Designing a minibinder against a Tuberaceae ferroxidase

The target is a ferroxidase from Tuberaceae, with this sequence: MFRHTLCRLRPKPTSLILPILTRAIVHRATLPLQLSAKVSSSRFFQPRKFPTQPAPPELLDINLYHKIADESLEILYGAFERLTEDRDDVDVEFNSGVLTFVHPNGTYIINKQPFNKQIWLSSPVSGPKRYDWDGEDWVSARDGSRIKELLEEEIGIKVAFVDLNL

The starting design is a minibinder of 77 residues: MSRRDQRIAAMLEQLREMLDFMEAFDGDPEQYRMMYESIRRMLLRLADEVRNPVLAEEIAAKFRRLDEIYRRQQARQ

This is the structural model for those sequences.
């Protein structure tokens, strides 16, 4: 009888120091755009300048963003692929940074957005989501929810981005 | 609708959202160039895959919309 691999029982120890350090980098001189002239105003109420996406290395360095996002999509792809081994009613495809997951709920699209260093998810259940990397997870700036929470609630899978090869 | 058509339709819906965002977005020229290139690459891939003529027309319409948004942004420089 085939032994189930419970290897994924190795939760990451609580050493999340790396994420903390990436947050601290936000203060670096990688804020050139916050001096954009149009930050004021009225625009309602001025966002002074945006916080350019807080500039942890992965949010300010496009190469690091691609590395984190690509590894994250590979982890998601693997989780969806394992689900297809258990169910006939799902399917997954991963091409050039776009992850397509067909489910009885409908089709999910998860895609890289390099221009603002995000991952976007289109859910057939709950609509569009936009996530930022906070050093540890992909988190919605709109309401603080995490991509892993959406996937558990809507699809029933658990994922963790602790296995990134950074 | 085939599985291919379902995937293309879902991607077209995300592309619509990306175009809506790009049209309303107030950013710098490099961000617009990155958005343009990203959307264009996705549309080219869909154009290579599509077999359904209704979806092919939607892809073509999104190419035209992308170019219009980008041209408008360039003119604002």
């Amino acid at each position: 009888m085939f032994r189930h691999t419970l290897c994924r029982l190795r939760p990451k120890p609580t050493s999340l120091i790396l994420p903390i350090l990436t947050r601290a980098i936000v203060h670096r001189a990688t804020l050139p755009l916050q001096l954009s002239a149009k930050v004021s105003s009225s625009r309602f109420f001025q966002p002074r300048k945006f916080p350019t996406q807080p500039a942890p290395p992965e949010l300010l360095d496009i190469n690091l963003y691609h590395k984190i996002a690509d590894e994250s999509l590979e982890i998601l792809y693997g989780a969806f692929e394992r689900l297809t081994e258990d169910r006939d009613d799902v399917d997954v495809e991963f091409n050039s940074g776009v992850l397509t997951f067909v489910h009885p709920n409908g089709t999910y699209i998860i895609n890289k957005q390099p221009f603002n260093k995000q991952i976007w998810l289109s859910s057939p259940v709950s609509g569009p989501k936009r996530y930022d990397w906070d050093g540890e997870d992909w988190v919605s700036a709109r309401d603080g929810s995490r991509i892993k929470e959406l996937l558990e609630e809507e699809i029933g899978i658990k994922v963790a981005f602790v296995d990134l090869n950074l | 609708m085939s599985r291919r058509d379902q995937r293309i339709a879902a991607m077209l819906e995300q592309l619509r959202e990306m175009l809506d965002f790009m049209e309303a977005f107030d950013g710098d020229p490099e961000q617009y160039r990155m958005m343009y290139e990203s959307i264009r690459r996705m549309l080219l891939r869909l154009a290579d895959e599509v077999r359904n003529p209704v979806l092919a027309e939607e892809i073509a319409a999104k190419f035209r919309r992308l170019d219009e948004i980008y041209r408008r942004q360039q003119a604002r420089q």

All the structures and binding outcomes described here come from computation, and none has been measured.

What happens when F21A is made in the starting design, our first template? Predicted affinity falls sharply. Phe21, on the binder's first helix, packs against the target's Phe115, Trp120 and Arg130, whereas alanine only grazes Trp120. The binder shifts, and its Gln14 loses hydrogen bonds to the target's Ser122 and the backbone of Ile109. The ring seems to fill this largely aromatic patch and so steady the rest of the helix. The template is unchanged.

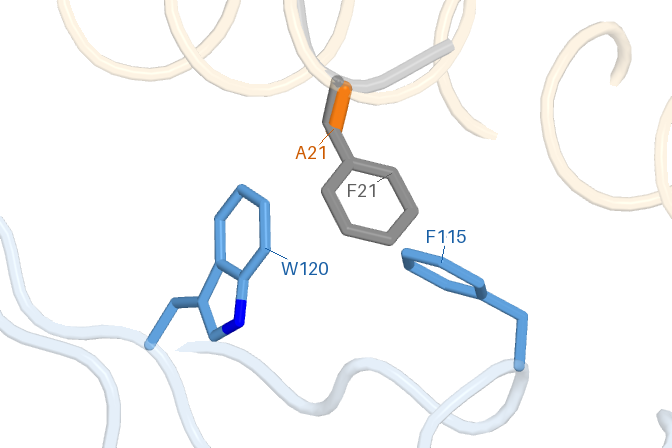
F21A near the target's Phe115 and Trp120, with the old binder laid onto the new pose; in the close-ups the old side chain is gray, the new one orange and the target's residues blue. These views use one predicted model apiece and draw its polar contacts as dashes; the text counts only contacts that most of the models share.

How does Q6E/E17D/V50A/F63L compare with the template? It comes out far behind in the prediction. Binder position 6 hardly reaches the target's Thr107 with either side chain, and positions 50 and 63 make no lasting contact. The clearest change is on the first helix, where Glu17 rests against the target's Pro128 but the shorter Asp17 only brushes it and Trp120. The binder's Gln14 also loses its hydrogen bond to the target's Ser122, and Met18 leaves the target's Gln113. E17D is a suspect, though this design cannot separate the four substitutions, and none is kept.

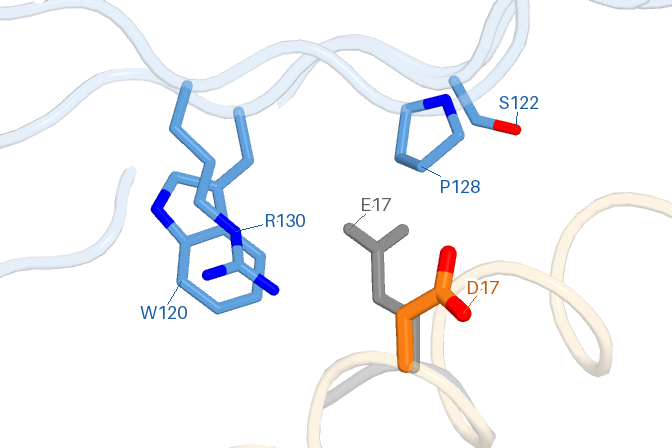
E17D with the target's Trp120, Ser122, Pro128 and Arg130.

What does F21L do? The modelled interaction gets much weaker. No reliable pose emerges, so there are no new contacts to inspect. Leucine is hydrophobic but lacks a flat ring, which suggests that the target's Phe115, Trp120 and Arg130 call for an aromatic partner. The template keeps Phe21.

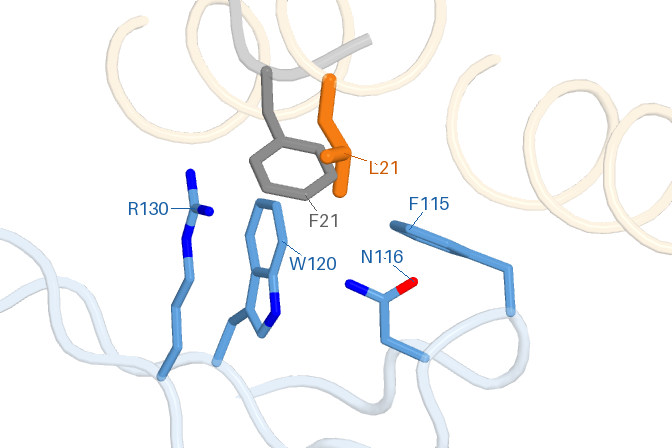
F21L with the target's Phe115, Asn116, Trp120 and Arg130.

And E17D on its own? Predicted affinity is far lower than the template's. Asp17 again fails to settle against the target's Pro128, the binder moves, and the same contacts of its Gln14 and Met18 disappear. This substitution is therefore enough to produce a drop like that of the four together. The charge is conserved, so the likely cause is the missing methylene group and the reach it provides. Glu17 stays.

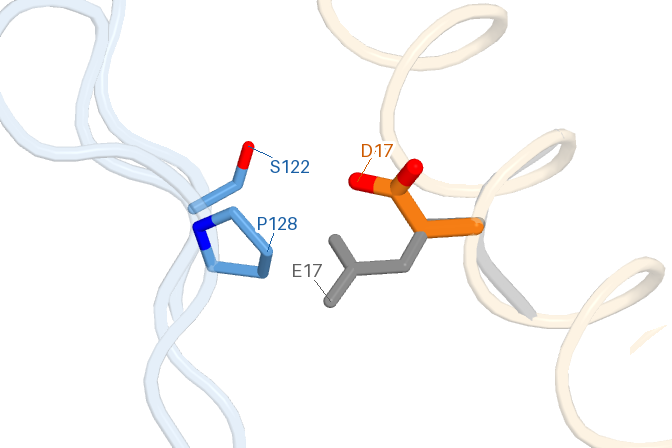
E17D beside the target's Ser122 and Pro128, with the old binder laid onto the new pose.

What is the effect of M11L? Predicted affinity rises. Met11, on the first helix, lies against the target's strand residues Val98 and Ile109, while Leu11 packs only against Ile109. The pose adjusts, and the binder's Met18 comes off the target's Gln113. These contacts do not explain the gain, although leucine's lower flexibility and good fit to a helix may contribute. This design becomes the template.

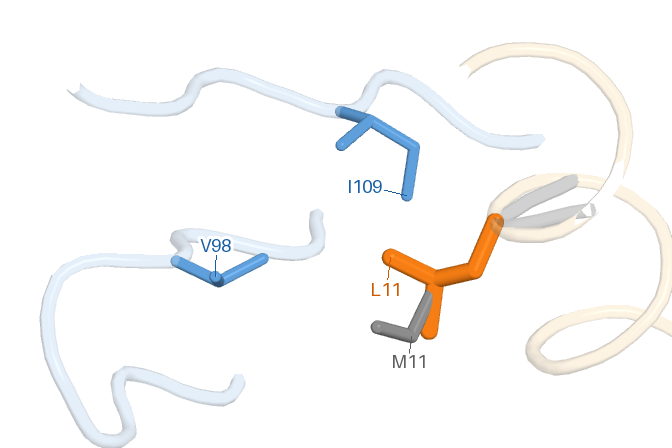
M11L beside the target's Val98 and Ile109, with the old binder laid onto the new pose.

How does the new template respond to Q31L? Predicted affinity decreases steeply. Gln31, on the binder's second helix, forms a hydrogen bond with the backbone of the target's loop residue Phe115. A leucine side chain cannot make that bond, and the design has no dependable pose. The polar link probably helps locate the second helix, so Gln31 is retained.

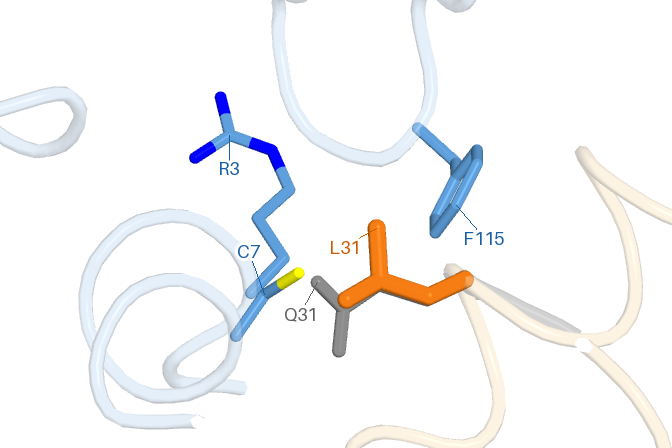
Q31L laid onto the earlier design's pose, with the target's Arg3, Cys7 and Phe115.

Where does F21Y/R45N lead? The modelled interaction gets stronger. Tyr21 keeps the ring and packs against the same target residues, Phe115, Trp120 and Arg130. On the second helix, Arg45 only skims the target's Ser96 and Val98 in this template, and Asn45 skims just Ser96, so little is given up. The binder shifts, and its Gln31 now packs against the target's Phe115. Neither substitution can be credited alone, and both pass into the template.

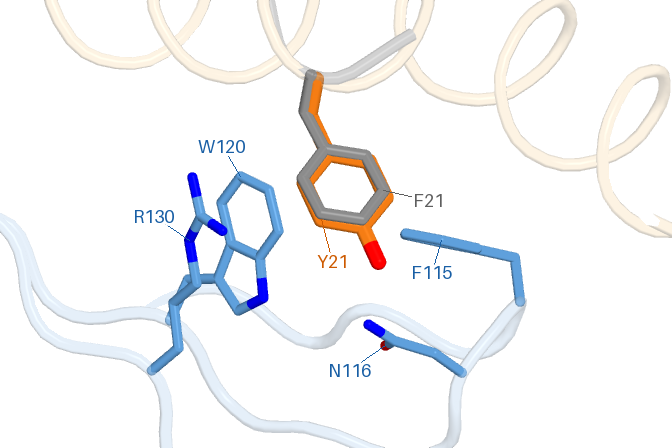
F21Y with the target's Phe115, Asn116, Trp120 and Arg130, the old binder laid onto the new pose.

What about Q14L/R64W? Predicted affinity is lower. The binder's Gln14 packs against the target's Ile109 and hydrogen bonds to Asn111 and Ser122. Leu14 preserves the packing but cannot form those bonds, and the binder adopts a different pose. Position 64, on the third helix, has no persistent target contact as arginine or tryptophan. Leaving polar target groups without a partner is the likelier cause, though it is not isolated. The template stands.

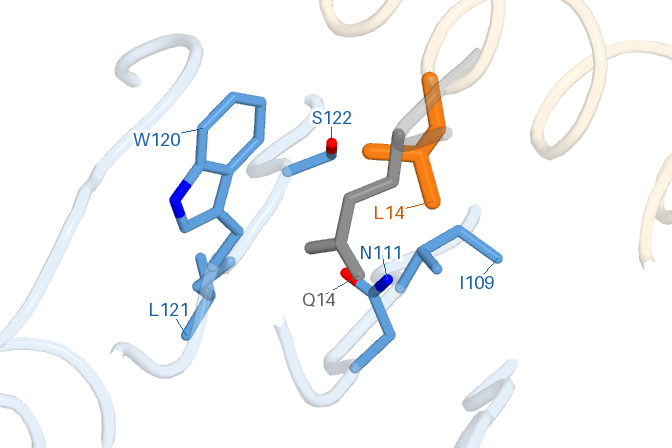
Q14L with the target's Ile109, Asn111, Trp120, Leu121 and Ser122.

How does Q6L/E17W/E37I/R71Y fare? It comes out behind in the prediction. Trp17 extends the binder's packing from the target's Pro128 to Trp120 and Arg130. In the shifted pose, the binder's Gln14 gains a hydrogen bond to the target's Ile109 backbone and packs against Ser122. Position 6 remains marginal, and positions 37 and 71 have no steady target contact. The contacts do not account for the decline, a reminder that a larger footprint need not score better. The design is set aside.

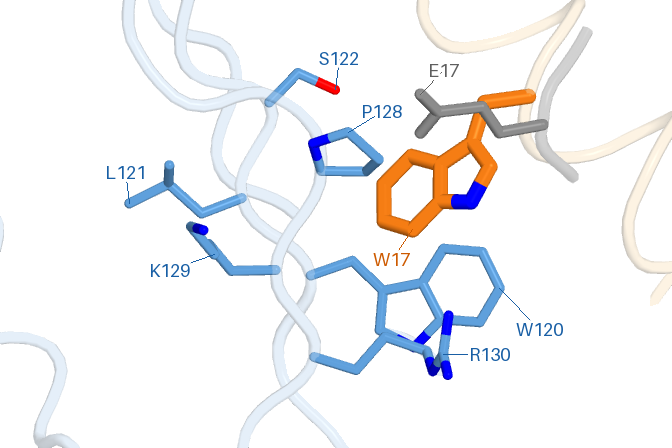
E17W with the target's Trp120, Ser122, Pro128, Lys129 and Arg130.

What follows from F25Y/A47R? Predicted affinity falls a long way. Phe25, in the loop after the binder's first helix, is in faint contact with the target's Phe115, and Tyr25 loses even that. Position 47, on the second helix, has no lasting contact before or after. As the pose shifts, the binder's Glu17 gains packing with the target's Trp120 and a salt bridge to Arg130, but Gln31 loses its hydrogen bond to the target's Phe115 backbone. That loss echoes Q31L and may matter, though which substitution causes it is unclear. Neither is adopted.

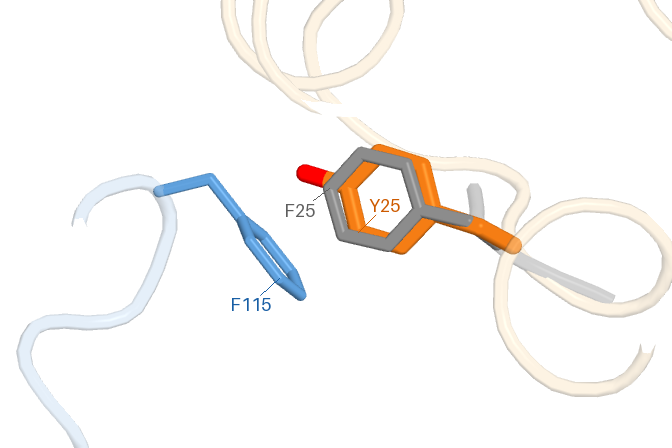
F25Y near the target's Phe115.

What does R3F bring? Predicted affinity is about the same. In the template, Arg3 at the start of the binder's first helix rests against the target's Val102. Phe3 adds Val90 and Asp91, and a shift brings the binder's Leu11 against the target's Thr100. This edge of the interface appears to accept either a charged or an aromatic side chain. The template keeps Arg3.

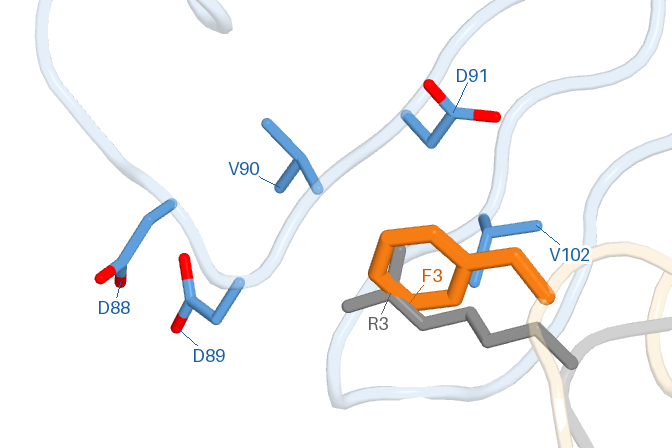
R3F with the target's Asp88, Asp89, Val90, Asp91 and Val102.

How does Q14M/F25W/M42E/A56L turn out? The modelled interaction gets far weaker. Met14 packs against the target's Ile109 and Asn111 but lacks glutamine's hydrogen bonds to Asn111 and Ser122, and the binder takes a different pose. Trp25 touches the target's Phe115 as lightly as phenylalanine does, and position 56 makes no steady contact. M42E, on the second helix, trades a slight touch on the target's Asn111 for a charge near Ser96 and the hydrophobic Val98. The result fits a need for hydrogen bonding at position 14, but the other substitutions could share the blame. None is carried forward.

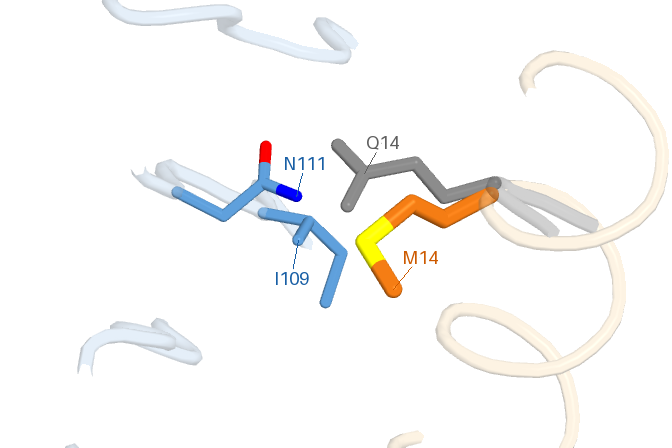
Q14M beside the target's Ile109 and Asn111, with the old binder laid onto the new pose.

What comes of Q14E/E17Y/Y21F/D67L? Predicted affinity decreases greatly, and no trustworthy pose is found. Glu14 replaces the amide that bonds to the target's Asn111 and Ser122 with a charged group that cannot normally donate a hydrogen bond. Tyr17 brings bulk to the position facing the target's Pro128, and Leu67 replaces a third-helix aspartate that packs against the target's Pro13. Phe21 is accommodated in earlier templates, making it a less likely sole cause. Without a pose these remain guesses, and the template is unchanged.

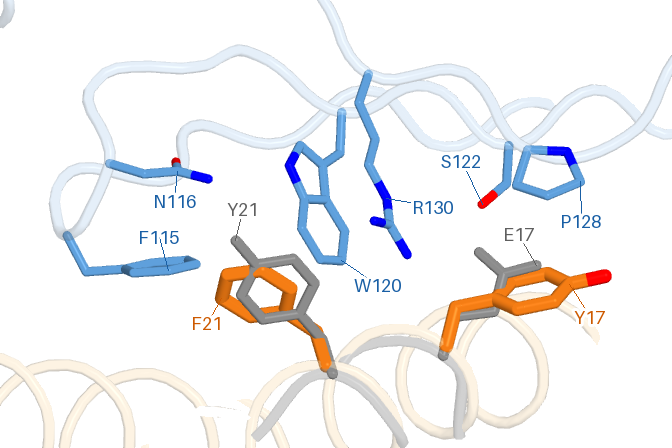
Y21F and E17Y laid onto the earlier design's pose, with the target's Phe115, Trp120, Ser122, Pro128 and Arg130.

What happens with M35L? The design comes out roughly level in the prediction. Methionine and leucine at this second-helix position both pack against the target's Phe115, so either hydrophobic side chain seems to serve. The pose shifts: the binder's Arg3 bonds to the target's Asp88 backbone, Glu17 forms a salt bridge with the target's Arg130, and Met18 meets the target's Gln113. These additions bring no clear benefit, and Met35 stays.

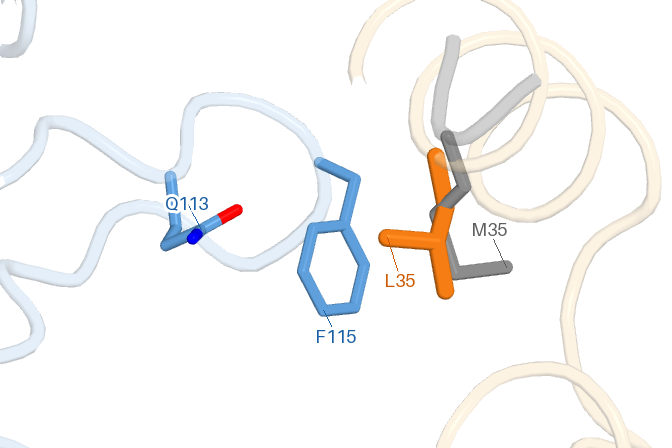
M35L with the target's Gln113 and Phe115.

What is the result of Q14H/E17H/F25Y/F63R? Predicted affinity increases. The binder's His14 keeps the hydrogen bonds to the target's Asn111 and Ser122 and the packing against Ile109, while its ring adds packing against Trp120 and Ser122 in a shifted pose. His17 still rests on the target's Pro128. Neither Tyr25 nor the third helix's Arg63 has a lasting target contact. Histidine's mix of polar nitrogens and a flat surface at position 14 is a plausible reason for the gain, but no design isolates it. Tyrosine at position 25, seen earlier in a sharp decline, is evidently tolerable here. All four substitutions enter the template.

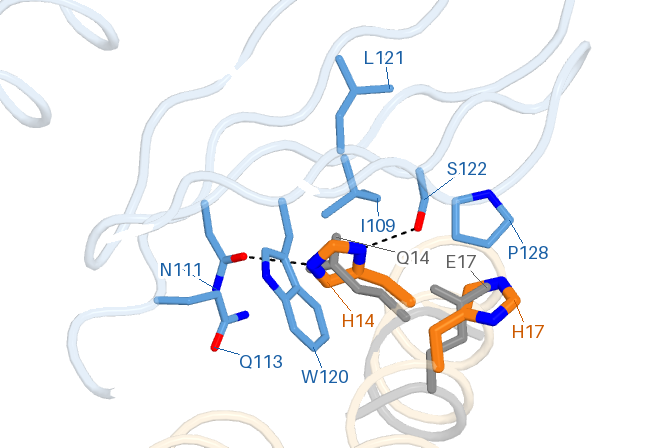
Q14H and E17H with the target's Ile109, Asn111, Trp120, Ser122 and Pro128.

That design is the best overall, with a confidently modelled interface and a predicted affinity far higher than the starting design's. It carries M11L/Q14H/E17H/F21Y/F25Y/R45N/F63R: MSRRDQRIAALLEHLRHMLDYMEAYDGDPEQYRMMYESIRRMLLNLADEVRNPVLAEEIAAKRRRLDEIYRRQQARQ

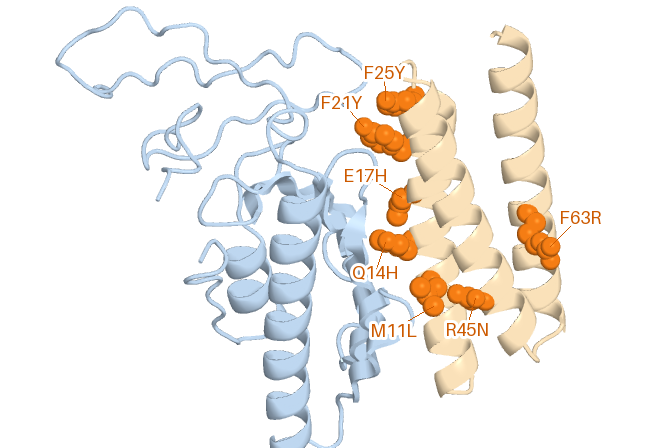
The whole final complex, with the target in pale blue, the binder in pale orange and the side chains that differ from the start as orange spheres.

For this target, the predictions favor a first helix lying across the strands. They favor an aromatic ring at binder position 21, against the target's Phe115, Trp120 and Arg130, and an uncharged hydrogen-bonding side chain at 14, histidine or glutamine, facing Asn111 and Ser122. Position 17 does well with glutamate or histidine reaching the target's Pro128, and position 11 with leucine against Ile109. In the final model, the binder's Arg3 and Arg7 also form salt bridges with the target's Asp91 and Glu93, although position 3 tolerates phenylalanine.

On the second helix, the predictions favor Gln31 bonded to the backbone of the target's Phe115, with the binder's Met34 and a methionine or leucine at 35 packed against that loop. They argue against alanine or leucine at 21, aspartate at 17 and leucine at 31. Less firmly, because these were seen only in combinations, they also argue against leucine, methionine or glutamate at 14 and large aromatics at 17.